Side-chain swaps in a nanobody against the ascorbate-specific PTS system EIIA component

The target is the ascorbate-specific PTS system EIIA component from Mycoplasma pneumoniae.

Target sequence: MTKLDFKAVLKQHHTVRLHQTAQDWKQAIQLCIHPLIAAKLVQPAYFDDILKSVAQYGPYFIIAENVAMPHAQNNGTVQQNCFSLVTLKEPVYFDNDPRPVRLLIGLAATSAAIHTTEALPQIAALVEDTQVVKDLLDCCDETSLFAVIDRVNLHKYLT

Starting nanobody, numbered sequentially along the chain: QLQLVESGGGLVQPGGSLRLSCEASGFIFRFFDTYWYRQAPGKQRELVAFIATNGRTNYADSVKGRFTISRDNAKNTVYLQMNSLRPEDTAIYYCVTSIYPGDKDNEYWGKGTPVTVSS

This is the structural model for those sequences.
């Protein structure tokens, strides 16, 4: 039984931030993870874990044109499965990587199983259509944002 | 159900070619690092080829110049093109995906496809 619902989590915990400004990719990730820390869904160390992983492996979570999904393995720092969604006015770039990022979907999953079978499939369904991503980036308020999300079958890859 | 299914193995003469395919169900390859490993009878399994999420590839020295890993995102399939096959390439070949970069504890493995190179 799937318990994790992308839209419901964003609404319940108020983890949407639209048209933000970030000076660099670290600040963009911070914008994405800080709402999760503030809601006590993850510990502050979760942010540090993401930065360590990027330092070691590069931006492994750029998953579509203009889209990053900041995440790390749960090393005891994830209290609940959760998401955030941040859009940026201007793109950020990771070191030595030419891919722009304006949409960041923060992801914290309590297990690798939930990450792969529940969380990522919903995000993948959302961002695979470049027109959907463009529409998300244009949203100025949560009402329009959730209307765009409602047009997408987020269960497309769920089993 | 997350599954990786390899195909394309078989019997081939030395100098021949095979193309292995790996199809995924329940997840999308381009979001994860993907590996081909092989294991010959009585030996430890060894890394053969790797394709990163950004498309970068790497190869074991024993197969460089002969094998090519690639990914078709539209078909959600990873390939291993094996040319100039040698008897020492005989092994079961496994498609492997790591859920987190560098994390061997959270890997998904296919069941393997056997490759035999002999006269």
């Amino acid at each position: 039984m799937t318990k994790l619902d992308f839209k419901a989590v964003l609404k319940q915990h108020h983890t949407v931030r639209l048209h933000q400004t970030a000076q660099d990719w670290k600040q963009a990730i911070q914008l994405c993870i800080h709402p999760l820390i503030a809601a006590k869904l993850v510990q502050p160390a979760y942010f540090d874990d993401i930065l360590k992983s990027v330092a070691q492996y590069g931006p492994y979570f750029i998953i579509a044109e203009n889209v990053a999904m900041p995440h790390a393995q749960n090393n005891g720092t994830v209290q609940q499965n959760c998401f955030s969604l941040v859009t940026l006015k201007e793109p950020v770039y990771f070191d030595n990587d030419p891919r722009p990022v304006r949409l960041l979907i923060g992801l914290a999953a309590t297990s690798a199983a939930i990450h792969t079978t529940e969380a990522l499939p919903q995000i993948a369904a959302l961002v695979e259509d470049t027109q959907v991503v463009k529409d998300l980036l244009d949203c100025c308020d949560e009402t329009s944002l959730f209307a765009v999300i409602d047009r997408v079958n987020l269960h497309k890859y769920l089993t | 159900q997350l599954q990786l299914v390899e195909s394309g193995g078989g019997l081939v003469q030395p100098g021949g070619s095979l193309r292995l395919s790996c199809e995924a169900s329940g997840f999308i390859f381009r979001f994860f690092d993907t590996y081909w490993y092989r294991q010959a009878p009585g030996k430890q399994r060894e890394l053969v080829a790797f394709i990163a999420t950004n498309g970068r590839t790497n190869y074991a020295d024993s197969v460089k110049g002969r094998f090519t890993i690639s990914r078709d995102n539209a078909k959600n399939t990873v390939y291993l093109q094996m040319n100039s096959l040698r008897p020492e390439d005989t092994a079961i070949y496994y498609c492997v995906t790591s859920i987190y970069p560098g994390d061997k504890d959270n890997e998904y493995w296919g069941k393997g496809t056997p490759v035999t190179v002999s006269s």

All structures and effects on binding described here are computed, not measured.

The first mutant, D33N/T53W/I99A, is less likely to bind than the starting design, by the model. In the binder's CDR2, Thr53 only grazes target Tyr60, whereas Trp53 reaches target Ile63, Met69 and Leu120. In CDR3, Ala99 gives up most of the contact Ile99 makes with target His115 and Thr116. CDR1 position 33 has no steady contact either way. The nanobody shifts, and its Arg30 trades a hydrogen bond to the backbone of target Ile63 for links to Glu128 and Tyr157. No one swap can be blamed, and the starting design remains the reference.

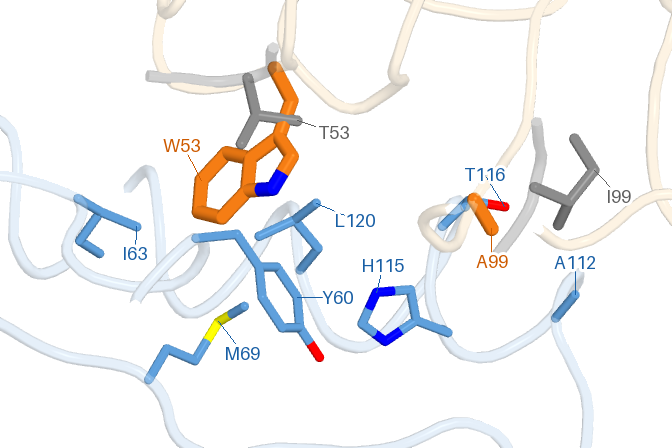
T53W and I99A near target Ile63, Met69, Thr116 and Leu120, with the old binder laid onto the new pose, old side chains in gray, new ones in orange and target residues in blue. In every panel, a dashed line is a polar contact in that particular model; some don't hold up in repeat predictions, and the text doesn't count them.

G26V/F32I/N106Y is predicted to be harmless but brings no gain. In CDR3, the larger Tyr106 keeps the contact Asn106 has with target Ala112 and adds Gln73. In CDR1, Ile32 holds target Leu120 but loses Thr116, and Val26 lacks even the glycine's faint touch on Thr116. The pose moves, and binder Arg30 loses its hydrogen bond. The gains and losses may cancel, and the swaps are not kept.

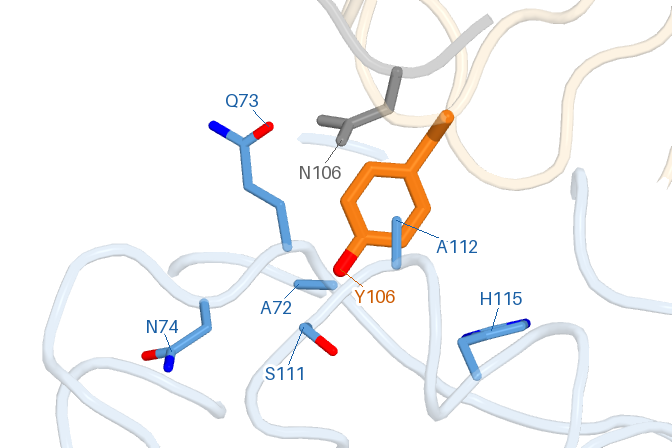
N106Y beside target Gln73, Ala112 and His115.

F29L is computed to be favorable and becomes the reference. Neither phenylalanine nor leucine at this CDR1 position touches the target steadily, so the contacts do not explain the gain. Leucine may help the loop settle, but that is conjecture.

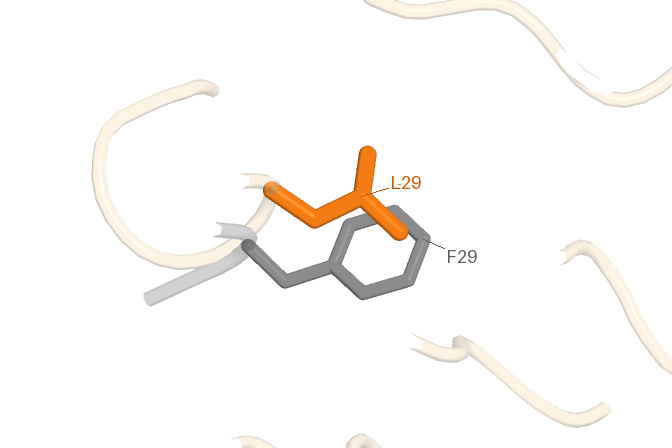
F29L, with no target residue close enough to be drawn.

F31W leaves predicted binding about where it was. Both rings at this CDR1 position lie against target Ile63, Leu120 and Ala124, so this hydrophobic patch seems to accept a larger aromatic without rewarding it. Elsewhere, binder Gln1 picks up target Thr159, while other contacts lapse, including the reference's hydrogen bond from binder Thr53 to the backbone of target Tyr60. Phe31 stays.

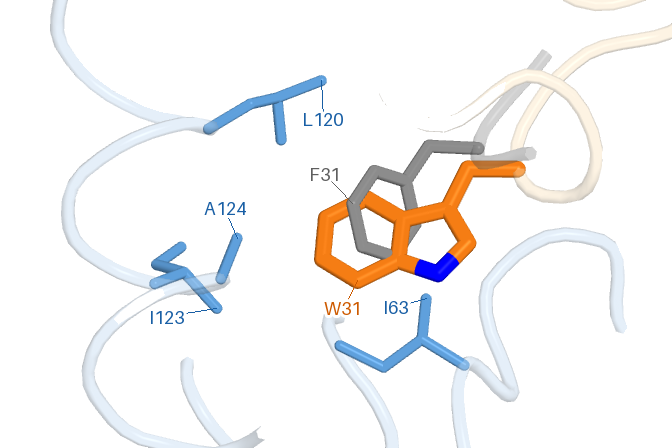
F31W among target Ile63, Leu120, Ile123 and Ala124.

By the model, F32I/T53V/Y100L is far less likely to bind, and it is set aside. In the reference, CDR3 Tyr100 rests against target His71, Ala72, Gln73 and Ala112, binder Phe32 covers target Thr116 and Leu120, and binder Thr53 bonds to the backbone of target Tyr60. The swaps remove both rings and the threonine hydroxyl. The mutant cannot be placed reliably on the target, so its contacts are unknown. F32I was tolerated in an earlier combination, which casts more suspicion on the other two swaps.

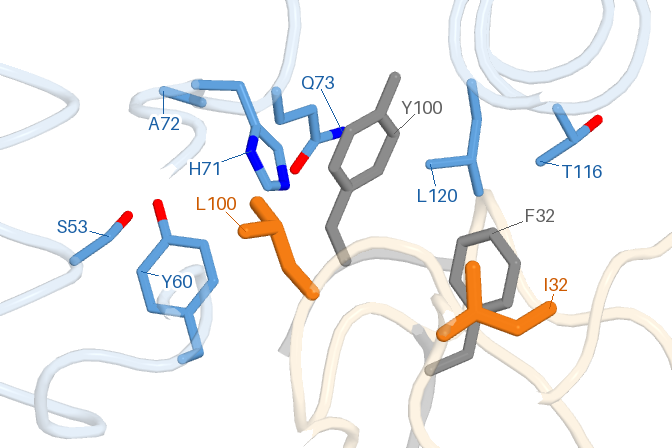
Y100L and F32I with target His71, Ala72, Gln73, Thr116 and Leu120.

On its own, I99A is predicted to be harmless. Binder Ile99 leans on target Thr116, while alanine only brushes Ala112, His115 and Thr116. Binder Phe27 and Ile28 gain contacts with target Thr116 and Pro121 respectively, and binder Thr53 loses its hydrogen bond. Bulk at position 99 appears dispensable, suggesting that the first mutant suffered from its other swaps or from the combination. The reference is unchanged.

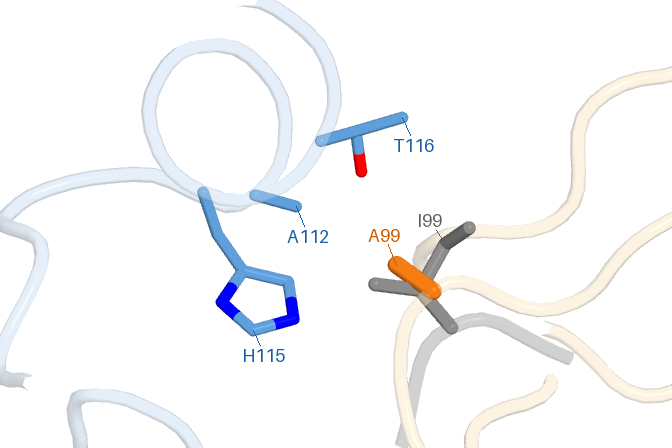
I99A facing target Ala112, His115 and Thr116.

P101K is computed to be strongly unfavorable. Pro101 in CDR3 sits against target Tyr57 and Tyr60, and with lysine there the model finds no dependable arrangement of the complex. Proline offers those aromatic rings a compact nonpolar surface and also restrains its own loop, and a flexible, charged lysine probably does neither. This loss belongs to a single swap, and Pro101 is retained.

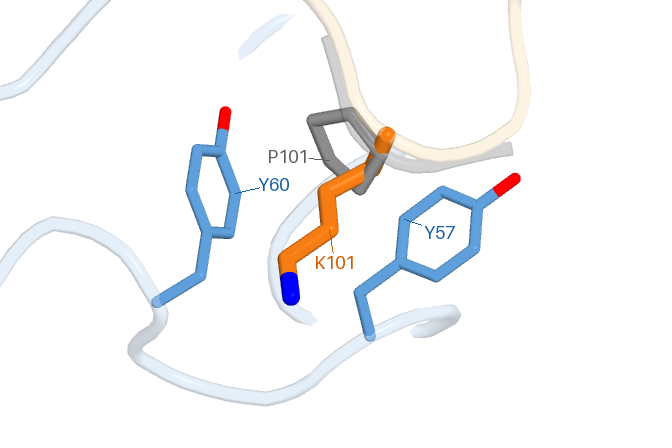
P101K next to target Tyr57 and Tyr60.

The mutant F32Y/Y100S/D103S is predicted to be very harmful and is dropped. Serine is too small to span the surface that binder Tyr100 covers around target His71 and Gln73. D103S removes the CDR3 carboxylate that hydrogen-bonds to the same Gln73, and F32Y adds a hydroxyl to the ring that meets target Thr116 and Leu120. With no trustworthy pose to inspect, a weakened CDR3 grip is a plausible but unproven cause.

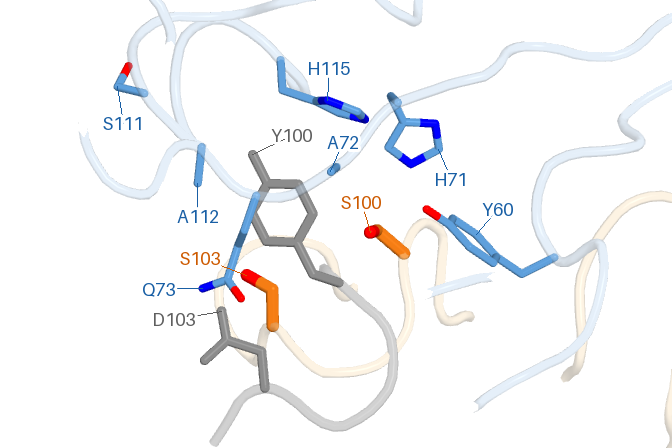
Y100S and D103S near target His71, Ala72, Gln73 and Ala112.

With A52S/T53I/I99P, the nanobody is slightly more likely to bind, by the model. Binder Ile53 replaces the threonine's hydrogen bond to target Tyr60 with nonpolar contact on the same residue. Binder Pro99 only skims target Ala112, His115 and Thr116, and position 52 has no steady contact before or after. Proline may stiffen CDR3 at a site that needs little bulk, though the small gain cannot be assigned to any one swap. All three enter the reference.

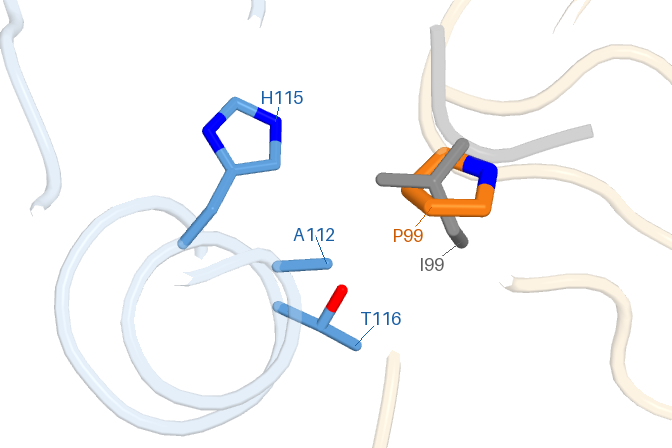
I99P alongside target Ala112, His115 and Thr116.

I53P/Y100N/D103Q is computed to be highly unfavorable, so the reference stands. Before the swaps, binder Ile53 touches target Tyr60, binder Tyr100 spans target His71 to Gln73 as well as Ala112 and His115, and binder Asp103 bonds to target Gln73. Afterwards, the placement is too uncertain to read. Asparagine lacks the tyrosine's broad face, glutamine changes the length and charge of the hydrogen-bond partner, and proline could distort CDR2. Any of these may contribute.

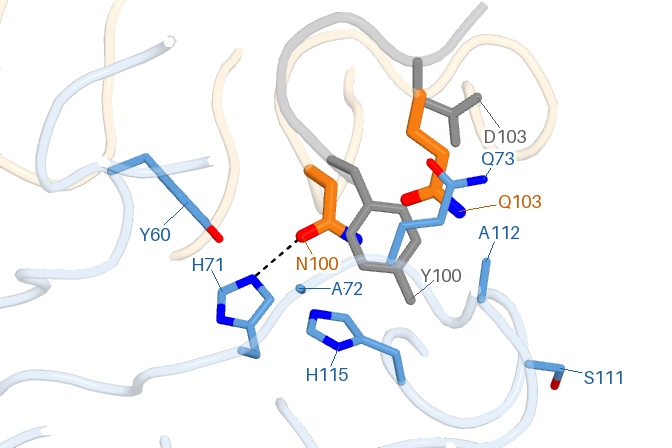
Y100N and D103Q with target His71, Gln73, Ala112 and His115.

For R30F/N54M/Y100I, the predicted effect is severely harmful. Phenylalanine cannot reproduce the hydrogen bond from CDR1 Arg30 to the backbone of target Ile63. CDR2 Asn54 has only glancing contacts to lose, with target Tyr57, Pro59, Tyr60 and Arg99, while the branched Ile100 is probably a poor substitute for a flat ring. No credible pose emerges, and nothing is carried forward. Replacing binder Tyr100 is a recurring feature of the large losses, though always in company with other swaps.

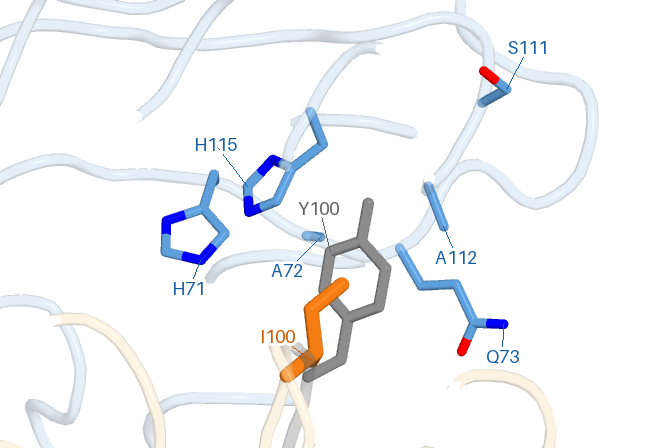
Y100I beside target His71, Ala72, Gln73 and His115.

I28T/D33N/N54G is predicted to be helpful and becomes the reference. Binder Gly54 makes a backbone hydrogen bond to target Arg99, perhaps because losing the side chain permits a closer approach or a different turn. Binder Thr28 gives up the isoleucine's contact with target Tyr157, and position 33 still has no steady partner. As the pose shifts, binder Arg30 forms a salt bridge with target Glu128 and both lies against and hydrogen-bonds to Tyr157, while binder Phe31 and Phe32 release target Ile63 and Leu120 respectively. The first mutant also had D33N and similar Arg30 bonds yet fared worse, so those features do not guarantee a gain.

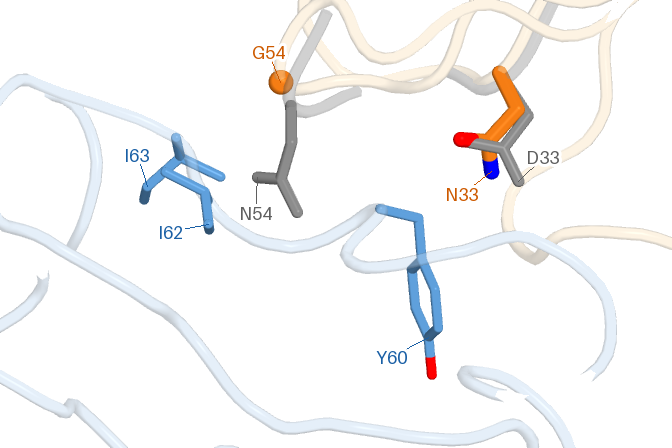
N54G and D33N near target Tyr60, Ile62 and Ile63, with the old binder laid onto the new pose.

R30L/R56M/Y100Q makes binding less likely, by the model, and is not adopted. Binder Leu30 still touches target Tyr157 but loses the hydrogen bond to it and the salt bridge with Glu128. In CDR2, Met56 lies along target Gly58, Pro59 and Tyr60, shedding both the arginine's salt bridge with target Asp97 and its like-charge encounter with target Arg99. Binder Gln100 keeps target His71 and Gln73 and bonds to the Gln73 backbone, but no longer reaches Ala72, Ala112 or His115. A pose can therefore survive without the tyrosine, and the decline may reflect the narrower coverage, the lost salt bridges or both.

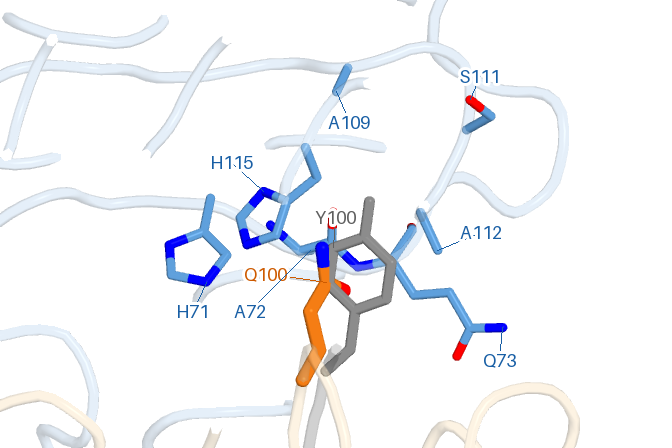
Y100Q among target His71, Ala72, Gln73, Ala112 and His115.

S52A/G54Y/P99L is computed to be very unfavorable. In the reference, binder Ser52 meets target Tyr60, binder Gly54 bonds to target Arg99, and binder Pro99 fits against target Ala112 and Thr116. The mutant has no reliable placement to compare. Tyrosine may crowd the CDR2 turn, and since earlier references tolerated Ala52 and the similarly sized Ile99, G54Y is the likeliest cause, although it is not tested alone.

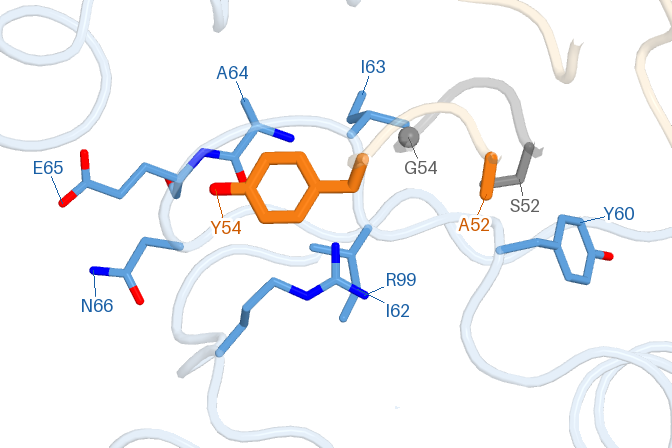
G54Y and S52A near target Tyr60, Ile62, Ile63 and Arg99.

The best design overall is the reference carrying I28T/F29L/D33N/A52S/T53I/N54G/I99P. By the model it is far more likely to bind than the starting nanobody, and its interface is predicted with moderate confidence.

Final sequence: QLQLVESGGGLVQPGGSLRLSCEASGFTLRFFNTYWYRQAPGKQRELVAFISIGGRTNYADSVKGRFTISRDNAKNTVYLQMNSLRPEDTAIYYCVTSPYPGDKDNEYWGKGTPVTVSS

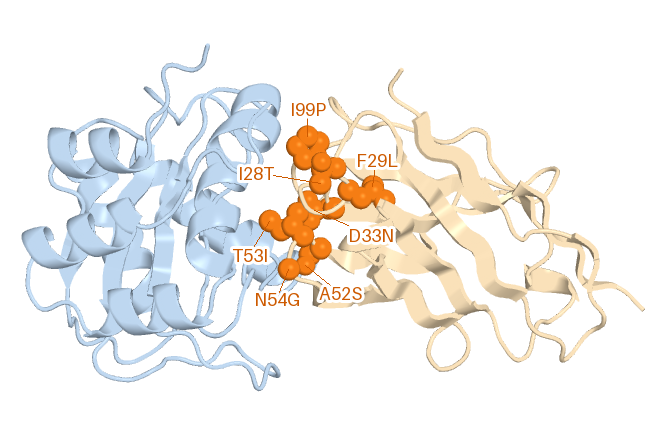
The whole final complex, with the target in pale blue, the binder in pale orange and the side chains that differ from the start as orange spheres.

The predictions favor a CDR3 that keeps its original core: the broad ring of Tyr100 between the target's His71 to Gln73 loop and its Ala112 and His115 helix, Pro101 against target Tyr57 and Tyr60, and Asp103 hydrogen-bonded to target Gln73. Only Pro101 is tested by a single swap, but every mutant that replaces Tyr100 is computed to be unfavorable. Binder position 99 can be compact, as either alanine or proline.

Around that core, the favored CDR1 has Leu29, an arginine at position 30 to meet target Glu128 and Tyr157, and an aromatic at position 31 over target Leu120 and Ala124, where tryptophan adds nothing. The favored CDR2 has a medium-sized hydrophobic Ile53 against target Ile63 and Leu120, Gly54 with its backbone free to reach target Arg99, and Arg56 paired with target Asp97, although the evidence for these and for Arg30 comes from combined swaps. The predictions argue against lysine at binder position 101 and smaller, nonaromatic residues at 100, and more tentatively against bulky rings at 53 or 54 and hydrophobic replacements for the two arginines.